The surface covered by the binder ran from the edge of a β-strand across a small hydrophobic patch, with a helical region bearing both charges at one end and a loop carrying a glutamate at the other. It belonged to a winged helix-turn-helix domain-containing protein from Streptomyces, and the sequence used may be only one domain of that protein.

Target: MRLDSPQQQAWAAGVPLPLSRTEFRVLDRLVRRTEAVQHFGTLLEAGWGAASPGARDRVKFTVSRLRGELDATPVGGGAIVSVRGMGYLRP

The starting binder was a nanobody of 116 residues: EVQLVESGGGLVQAGGSLGLSCSASGLIFSINAMGWYRQAPGKQREFVARIYSNGIIKYADTVKGRFTISRDNAKNTVYLQMNSLKPEDTAVYYCSSLTFVRDLYWGQGTLVTVSS

Structure prediction before any mutation:
């Protein structure tokens, strides 16, 4: 995947991804540190500016949308992996 | 229920070798990517190696050339051969499974201690 932070634009296998600002920020955090578990709190801070208890559903919903966009490309939604009880990981 | 059980950990001198294995149950082993992570005291769990169902292998830069991952689908087992061990390799080693449905599972871990 390729990301352009100033333009908030992302591509998967050359295919532009139609991402919201929040989706871009979550994706950007995941791809900056591949193979490292990104905890829910870290992803909340990246996407919404702060981590708050009980806000995990925002991350889950956003990852579900990201996976849907990636499934429409040769990369696929498996590019974002769930780590039970912890958060998400980009392999 | 997915269960991953590591074995083969122990104490070894620097420069030595050690082989780890991991038995998996409660999953379709042949379609999953299998791997290893490790965690030293006070550090975050870090990636070591992964072997995909199609045979593609990925290693962390810190272990390339010293560690070899392999799998035996008939035995539902993944292996990690660790050579040229360094004190920095001291950690709890966790078997991992990356399932087809995009979940990562861990085992309970096995302790590897490398003495200088």

All structures and binding effects described here were computed, and only experiments could confirm them. Residues are numbered sequentially along each chain, not by an antibody scheme.

In the starting model, the binder's Tyr37, Phe47, Arg50 and Lys58 surrounded the target's Glu35. In the binder's CDR3 loop, Arg102 and Leu104 formed backbone hydrogen bonds with the target's Ser82. The binder's Tyr37, Leu98, Leu104 and Trp106 covered the target's nonpolar Val37, Val81, Val83, Leu89 and Pro91. At each step, a script made a mutation in the incumbent, the best design so far, and the two were compared.

## Step 1: Lys58Ile

The binder's Lys58, in CDR2, lay against the target's Glu35 and formed a salt bridge with it. The prediction was that introducing isoleucine would weaken binding greatly. No reliable binding arrangement emerged, plausibly because a branched hydrocarbon offers nothing to a carboxylate. The starting design remained the incumbent.

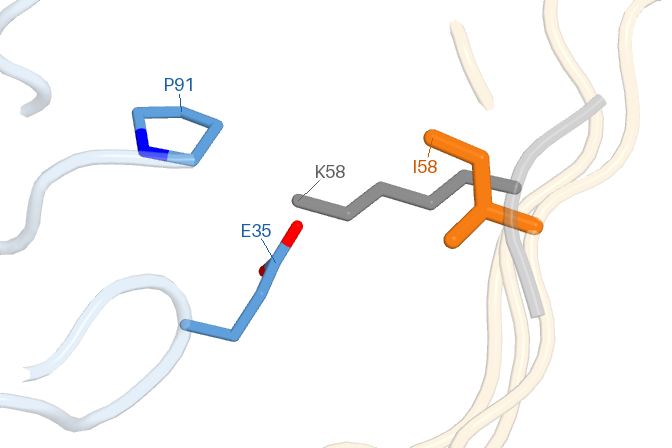
Lys58Ile near the target's Glu35 and Pro91, with the old side chain gray, the new one orange and target residues blue. Here and below, any dashes link polar atoms that lie close in one sampled model; only those that persist from model to model count as bonds in the text.

## Step 2: Lys58Asn

The same lysine, paired with the target's Glu35, was changed to a short, polar asparagine. Predicted binding after Lys58Asn was much weaker, and the binder's placement became uncertain. An amide can donate hydrogen bonds, but it probably lacked the reach and charge to stand in for lysine.

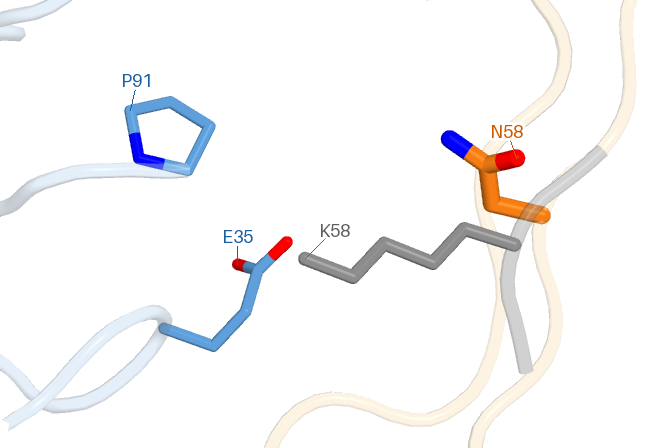
Lys58Asn beside the target's Glu35 and Pro91.

## Step 3: Leu104His

The binder's Leu104 rested its side chain on the target's Val83 while its backbone bonded to that of Ser82. In the calculations, histidine here seemed to hurt binding badly. The complex could not be modelled with confidence, so the cause remained an inference: a polar ring may have suited these nonpolar surroundings poorly.

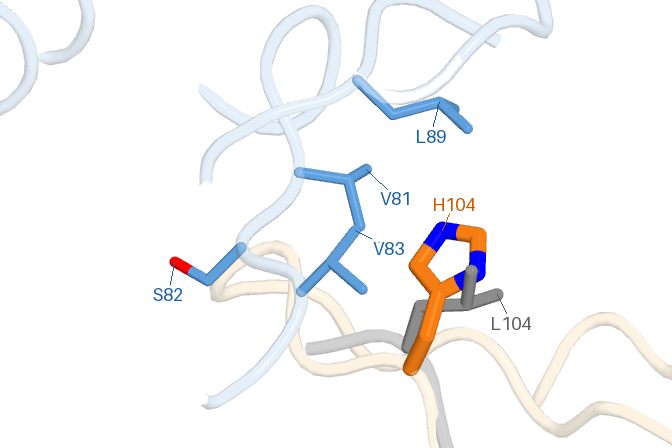
Leu104His, overlaid on the incumbent's pose, with the target's Val81, Ser82, Val83 and Leu89.

## Step 4: Arg102Leu

The binder's Arg102 formed a salt bridge with the target's Asp71 and leaned on Gly78 and the like-charged Arg67. Its backbone hydrogen-bonded to the target's Arg67 and Ser82. Once leucine was introduced, the nanobody was predicted to become a far weaker binder, with no well-defined position on the target. The missing salt bridge was an obvious suspect, but this mutation alone could not separate charge from shape.

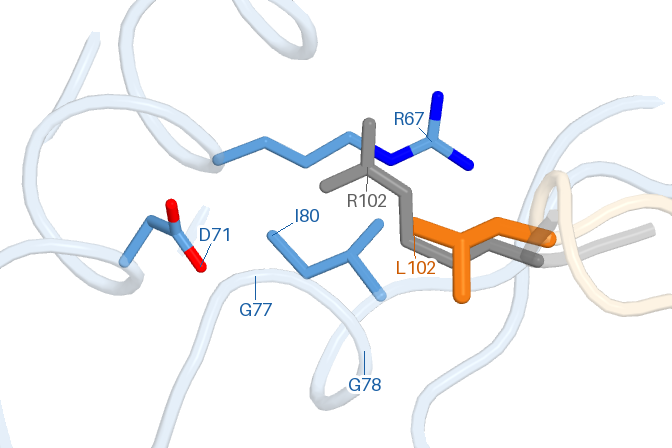
Arg102Leu among the target's Arg67, Asp71, Gly77, Gly78 and Ile80.

## Step 5: Leu98Phe

Leu98, in the binder's CDR3, sat against the target's Val81 and Pro91. Modelling suggested that, upon mutation to phenylalanine, the binder lost affinity. The ring kept those contacts and also reached the target's Leu89. Touching more of the patch did not help, perhaps because a large, flat side chain fitted it less comfortably.

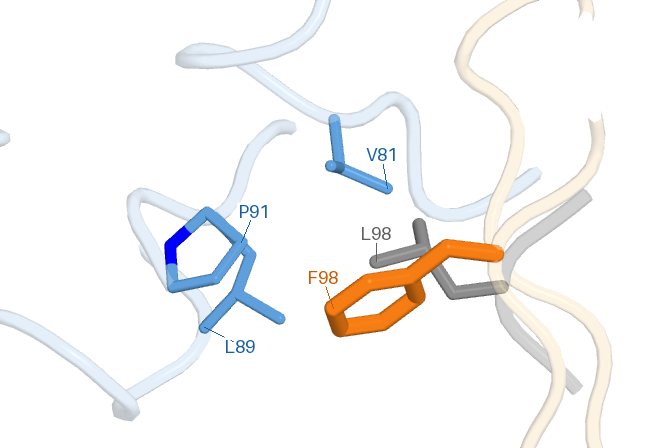
Leu98Phe with the target's Val81, Leu89 and Pro91.

## Step 6: Arg50Lys

Arg50, in the binder's CDR2, also formed a salt bridge with the target's Glu35. If lysine took its place, binding was expected to weaken sharply. No dependable pose was found, although the charge was conserved. The broad guanidinium group may have offered a hydrogen-bonding geometry that lysine could not copy, but the size of the loss was unexplained.

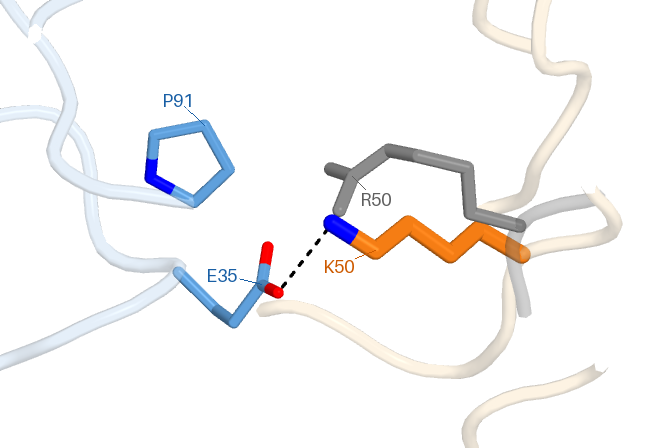
Arg50Lys near the target's Glu35 and Pro91.

## Step 7: Leu98Asn

The binder's Leu98, in contact with the target's Val81 and Pro91, was exchanged for asparagine, which is similar in outline but polar. Computed binding after the exchange was far weaker, and the model did not settle on a convincing complex. An amide pressed against hydrocarbon would probably give up its water without gaining hydrogen bonds in return.

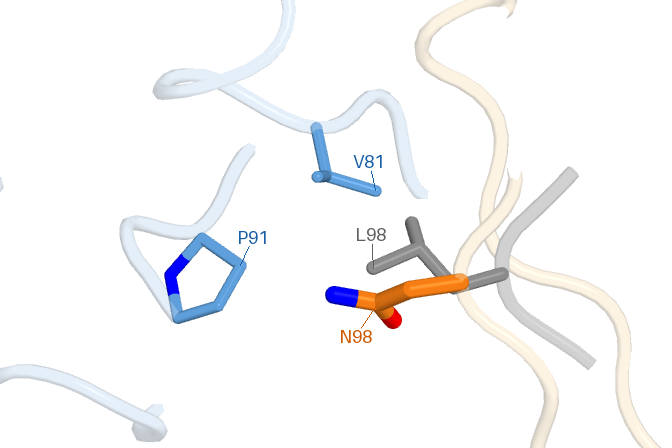
Leu98Asn beside the target's Val81 and Pro91.

## Step 8: Lys58Trp

Tryptophan replaced the binder's Lys58, putting a broad aromatic surface where the salt bridge to the target's Glu35 had been. The mutation seemed to hurt predicted binding severely and left the pose in doubt. Aliphatic, polar and aromatic replacements had now fared alike, which pointed to what they all lacked, a positive charge on a long, flexible arm.

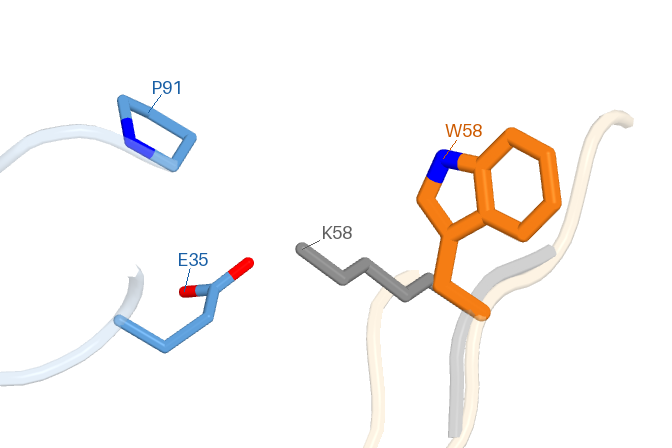
Lys58Trp, overlaid on the incumbent's pose, with the target's Glu35 and Pro91.

## Step 9: Arg102Tyr

The binder's Arg102, which bridged to the target's Asp71 and lay along Arg67 and Gly78, was changed to tyrosine. Once this was done, the modelled nanobody was neither a tighter nor a weaker binder, and the incumbent stayed.

Tyrosine preserved the backbone hydrogen bonds and lay against the target's Arg67, Gly77 and Gly78. The salt bridge therefore appeared dispensable, and its loss could not by itself explain the leucine result. Added contact and relief from repulsion by Arg67 may have compensated.

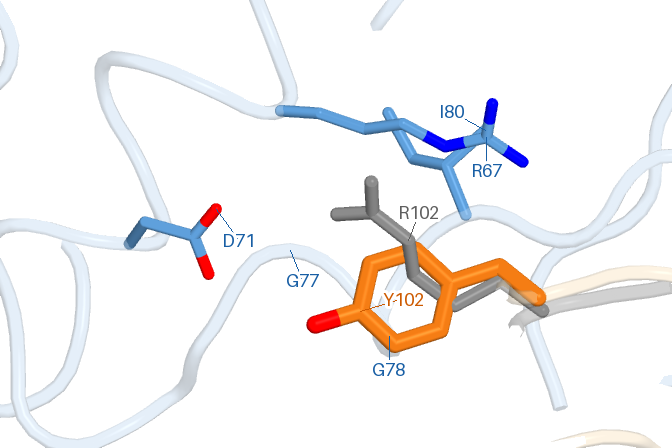
Arg102Tyr among the target's Arg67, Asp71, Gly77, Gly78 and Ile80.

## Step 10: Arg102Lys

Lysine replaced the same arginine, keeping a positive charge near the target's Asp71 and Arg67. Modelling suggested that the binder lost affinity. The salt bridge, the backbone hydrogen bonds and the contact with the target's Gly78 survived. However, the side chain no longer lay along Arg67, and the binder's Tyr37 lost touch with the target's Leu89. Lysine may have kept the cost of a charge near Arg67 without the benefit of arginine's packing.

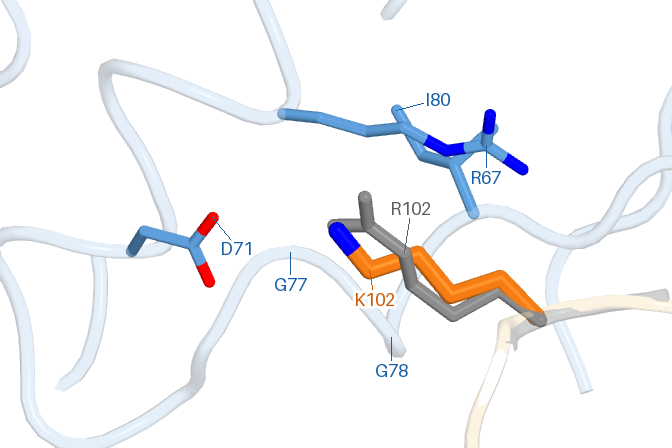
Arg102Lys with the target's Arg67, Asp71, Gly77, Gly78 and Ile80.

## Step 11: Asp103Asn

Asp103, in the binder's CDR3, only grazed the target's Val81 and Ser82. If asparagine was introduced, binding was predicted to stay about the same, so the mutation was not kept. The amide made equally marginal contact, suggesting that the aspartate's charge contributed little.

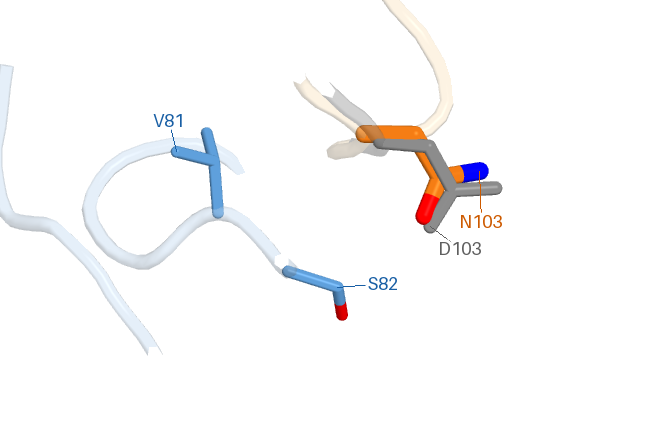
Asp103Asn near the target's Val81 and Ser82.

## Step 12: Leu104Tyr

The binder's Leu104, which touched the target's Val83 and paired with the backbone of Ser82, became tyrosine. Predicted binding after Leu104Tyr was much weaker, and no trustworthy complex was obtained. A long ring with a polar tip may have been hard to accommodate so close to the paired backbones.

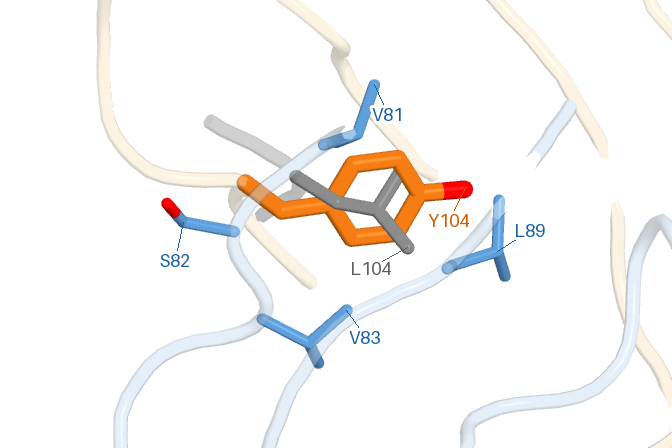
Leu104Tyr, overlaid on the incumbent's pose, with the target's Val81, Ser82, Val83 and Leu89.

## Step 13: Leu104Phe

Phenylalanine placed a ring without the hydroxyl where the binder's Leu104 had met the target's Val83. This seemed to hurt computed binding, though less than tyrosine had.

The backbone bond to Ser82 held, and the ring touched the target's Val83 and Leu89. Meanwhile the binder's Trp106 lost its contact with Val83, and its Tyr37 lost contact with Leu89. The larger side chain appeared to take its surface at its neighbours' expense.

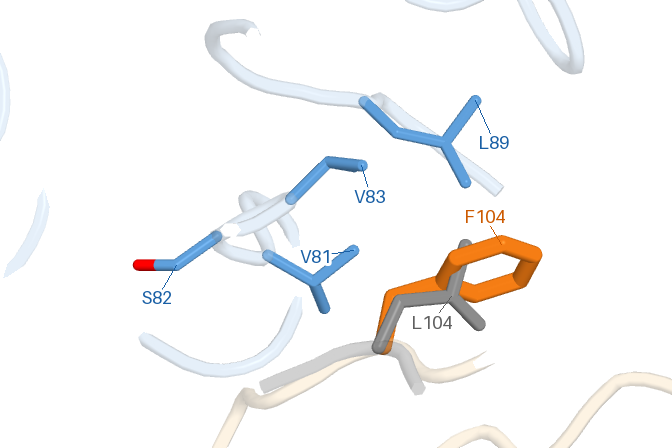
Leu104Phe with the target's Val81, Ser82, Val83 and Leu89.

## Step 14: Leu104Asp

Aspartate replaced the binder's Leu104, next to the target's Ser82 and Val83. With it in place, the nanobody was predicted to become a far weaker binder and could not be positioned reliably. Burying a carboxylate against valine would probably be costly. Taken together, the variants here suggested a preference for a nonpolar side chain of moderate size.

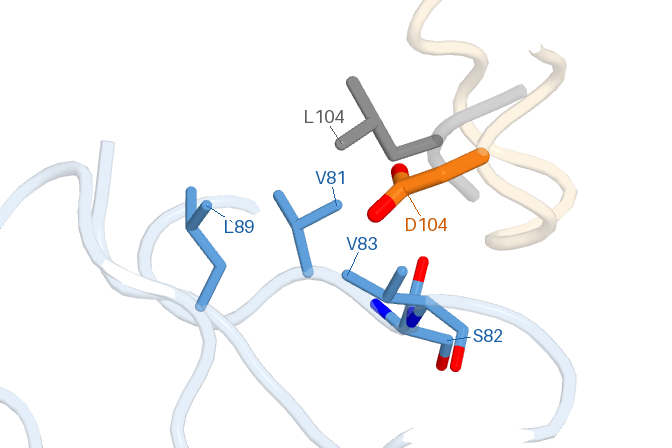
Leu104Asp, overlaid on the incumbent's pose, with the target's Val81, Ser82, Val83 and Leu89.

## Step 15: Arg102Gly

Mutation of the binder's Arg102 to glycine removed the whole side chain that had met the target's Arg67, Asp71 and Gly78. Modelling suggested that the binder roughly retained its affinity, and the starting design remained the incumbent.

At this position only the backbone hydrogen bonds to the target's Arg67 and Ser82 persisted, implying that the main chain did most of the useful work. The binder's Tyr37 again parted from the target's Leu89, so that loss alone was unlikely to explain the lysine result. The contacts did not reveal why leucine had fared so much worse than no side chain at all.

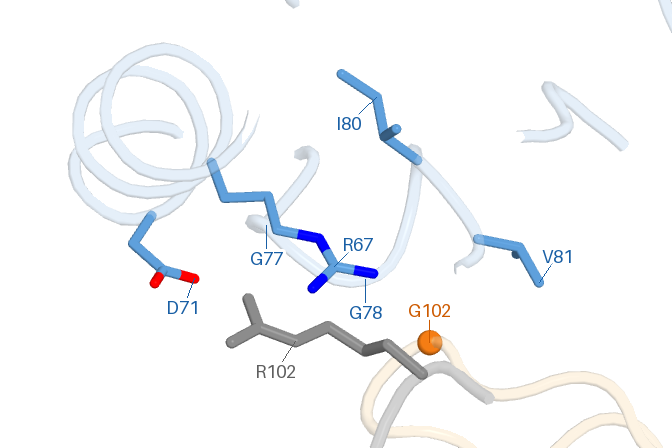
Arg102Gly among the target's Arg67, Asp71, Gly77, Gly78, Ile80 and Val81.

## Step 16: Asp103Glu

The binder's Asp103, at the fringe of the target's Val81 and Ser82, was lengthened to glutamate. The prediction was that binding would improve, and this variant became the incumbent. Glutamate still only brushed the same residues, so the contacts did not account for the gain. An effect on loop conformation or longer-range electrostatics was possible.

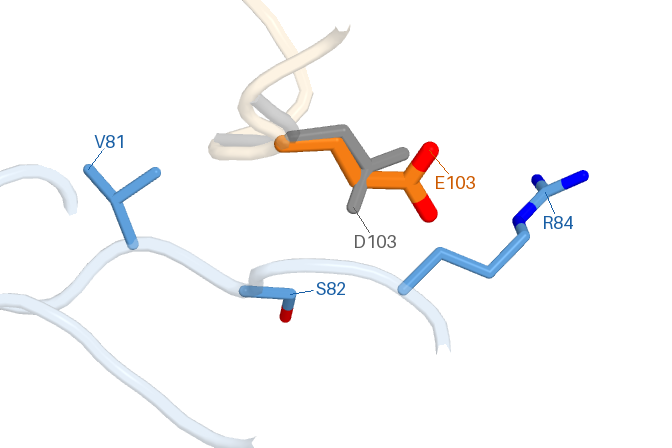
Asp103Glu near the target's Val81, Ser82 and Arg84.

## Step 17: Leu98Ile

In the binder now carrying Glu103, Leu98 still sat against the target's Val81 and Pro91 and was changed to isoleucine. Predicted binding after Leu98Ile was stronger, and the double mutant became the incumbent.

Isoleucine touched the same residues, while the binder's Leu104 lost its contact with the target's Val83. The contacts alone did not explain the improvement. Branching at the β-carbon favours an extended backbone and may have steadied CDR3, without phenylalanine's bulk or asparagine's polarity.

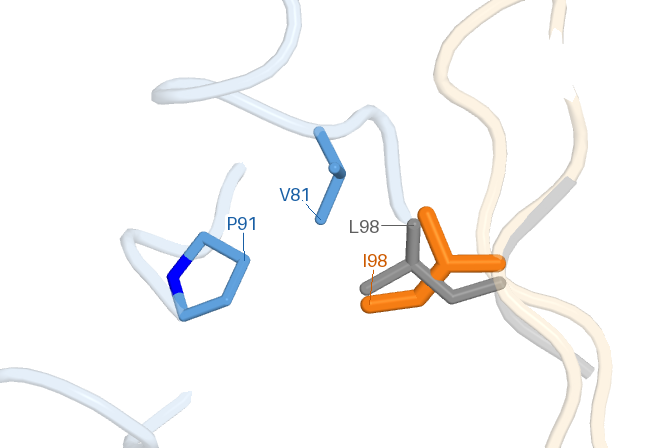
Leu98Ile beside the target's Val81 and Pro91.

## Step 18: Arg50Gly

In the double mutant, glycine replaced the binder's Arg50, a salt-bridge partner of the target's Glu35. The mutation seemed to hurt modelled binding and was not kept.

Glycine made no lasting contact with the target. The binder's Tyr52 gained a hydrogen bond to Glu35, while its Tyr37 shifted to the backbone of Glu35 and left the target's Leu89. This rearrangement may have partly made up for the salt bridge. Lysine had cost more, but in a different incumbent, so the two were not strictly comparable.

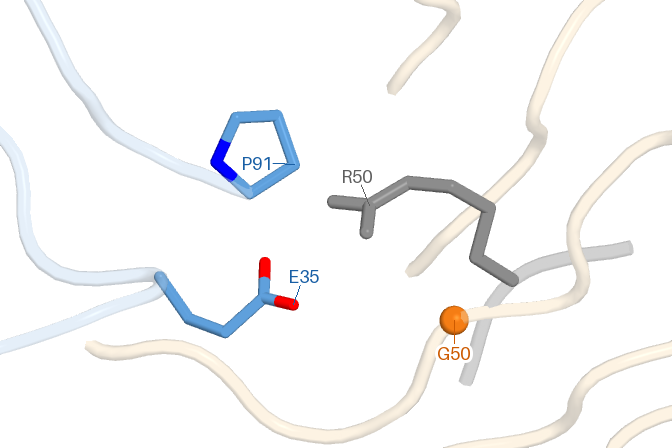
Arg50Gly near the target's Glu35 and Pro91.

## The resulting design and the target's preferences

The best design overall carried Leu98Ile and Asp103Glu: EVQLVESGGGLVQAGGSLGLSCSASGLIFSINAMGWYRQAPGKQREFVARIYSNGIIKYADTVKGRFTISRDNAKNTVYLQMNSLKPEDTAVYYCSSITFVRELYWGQGTLVTVSS

It was predicted to bind far better than the starting design, although its interface was modelled with only moderate confidence.

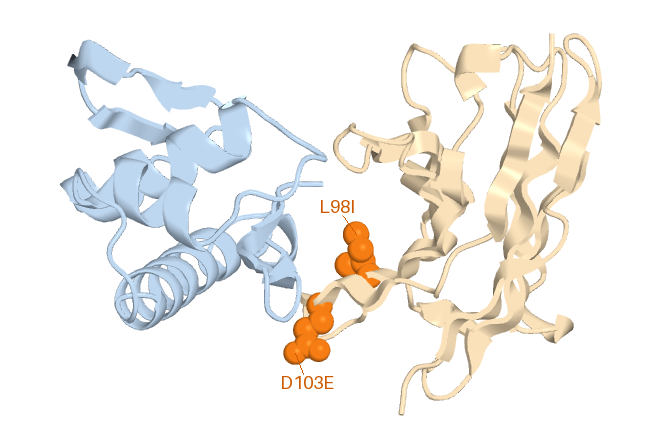
The whole final complex, with the target pale blue, the binder pale orange and the side chains of Ile98 and Glu103 as orange spheres.

Around the target's Glu35, the predictions favoured keeping the binder's Arg50 and Lys58. Neutral replacements were costly at both positions, as was lysine at 50, so both charge and geometry appeared to matter. The binder's Tyr37 and Phe47 completed this site and its Trp106 covered the target's Val83, but these aromatics were never varied.

Over the hydrophobic patch, the predictions favoured medium-sized aliphatic side chains on the binder: isoleucine at 98, against the target's Val81 and Pro91, and leucine at 104. They argued against polar groups at either position, and against aromatic rings even when these reached more of the target.

Along the strand edge, the favoured designs kept the backbone hydrogen bonds from binder positions 102 and 104 to the target's Ser82. Position 102 accepted arginine, tyrosine or glycine and did not appear to need a salt bridge to the target's Asp71, while lysine and especially leucine were disfavoured. At position 103 the predictions preferred glutamate, although it made little direct contact with the target.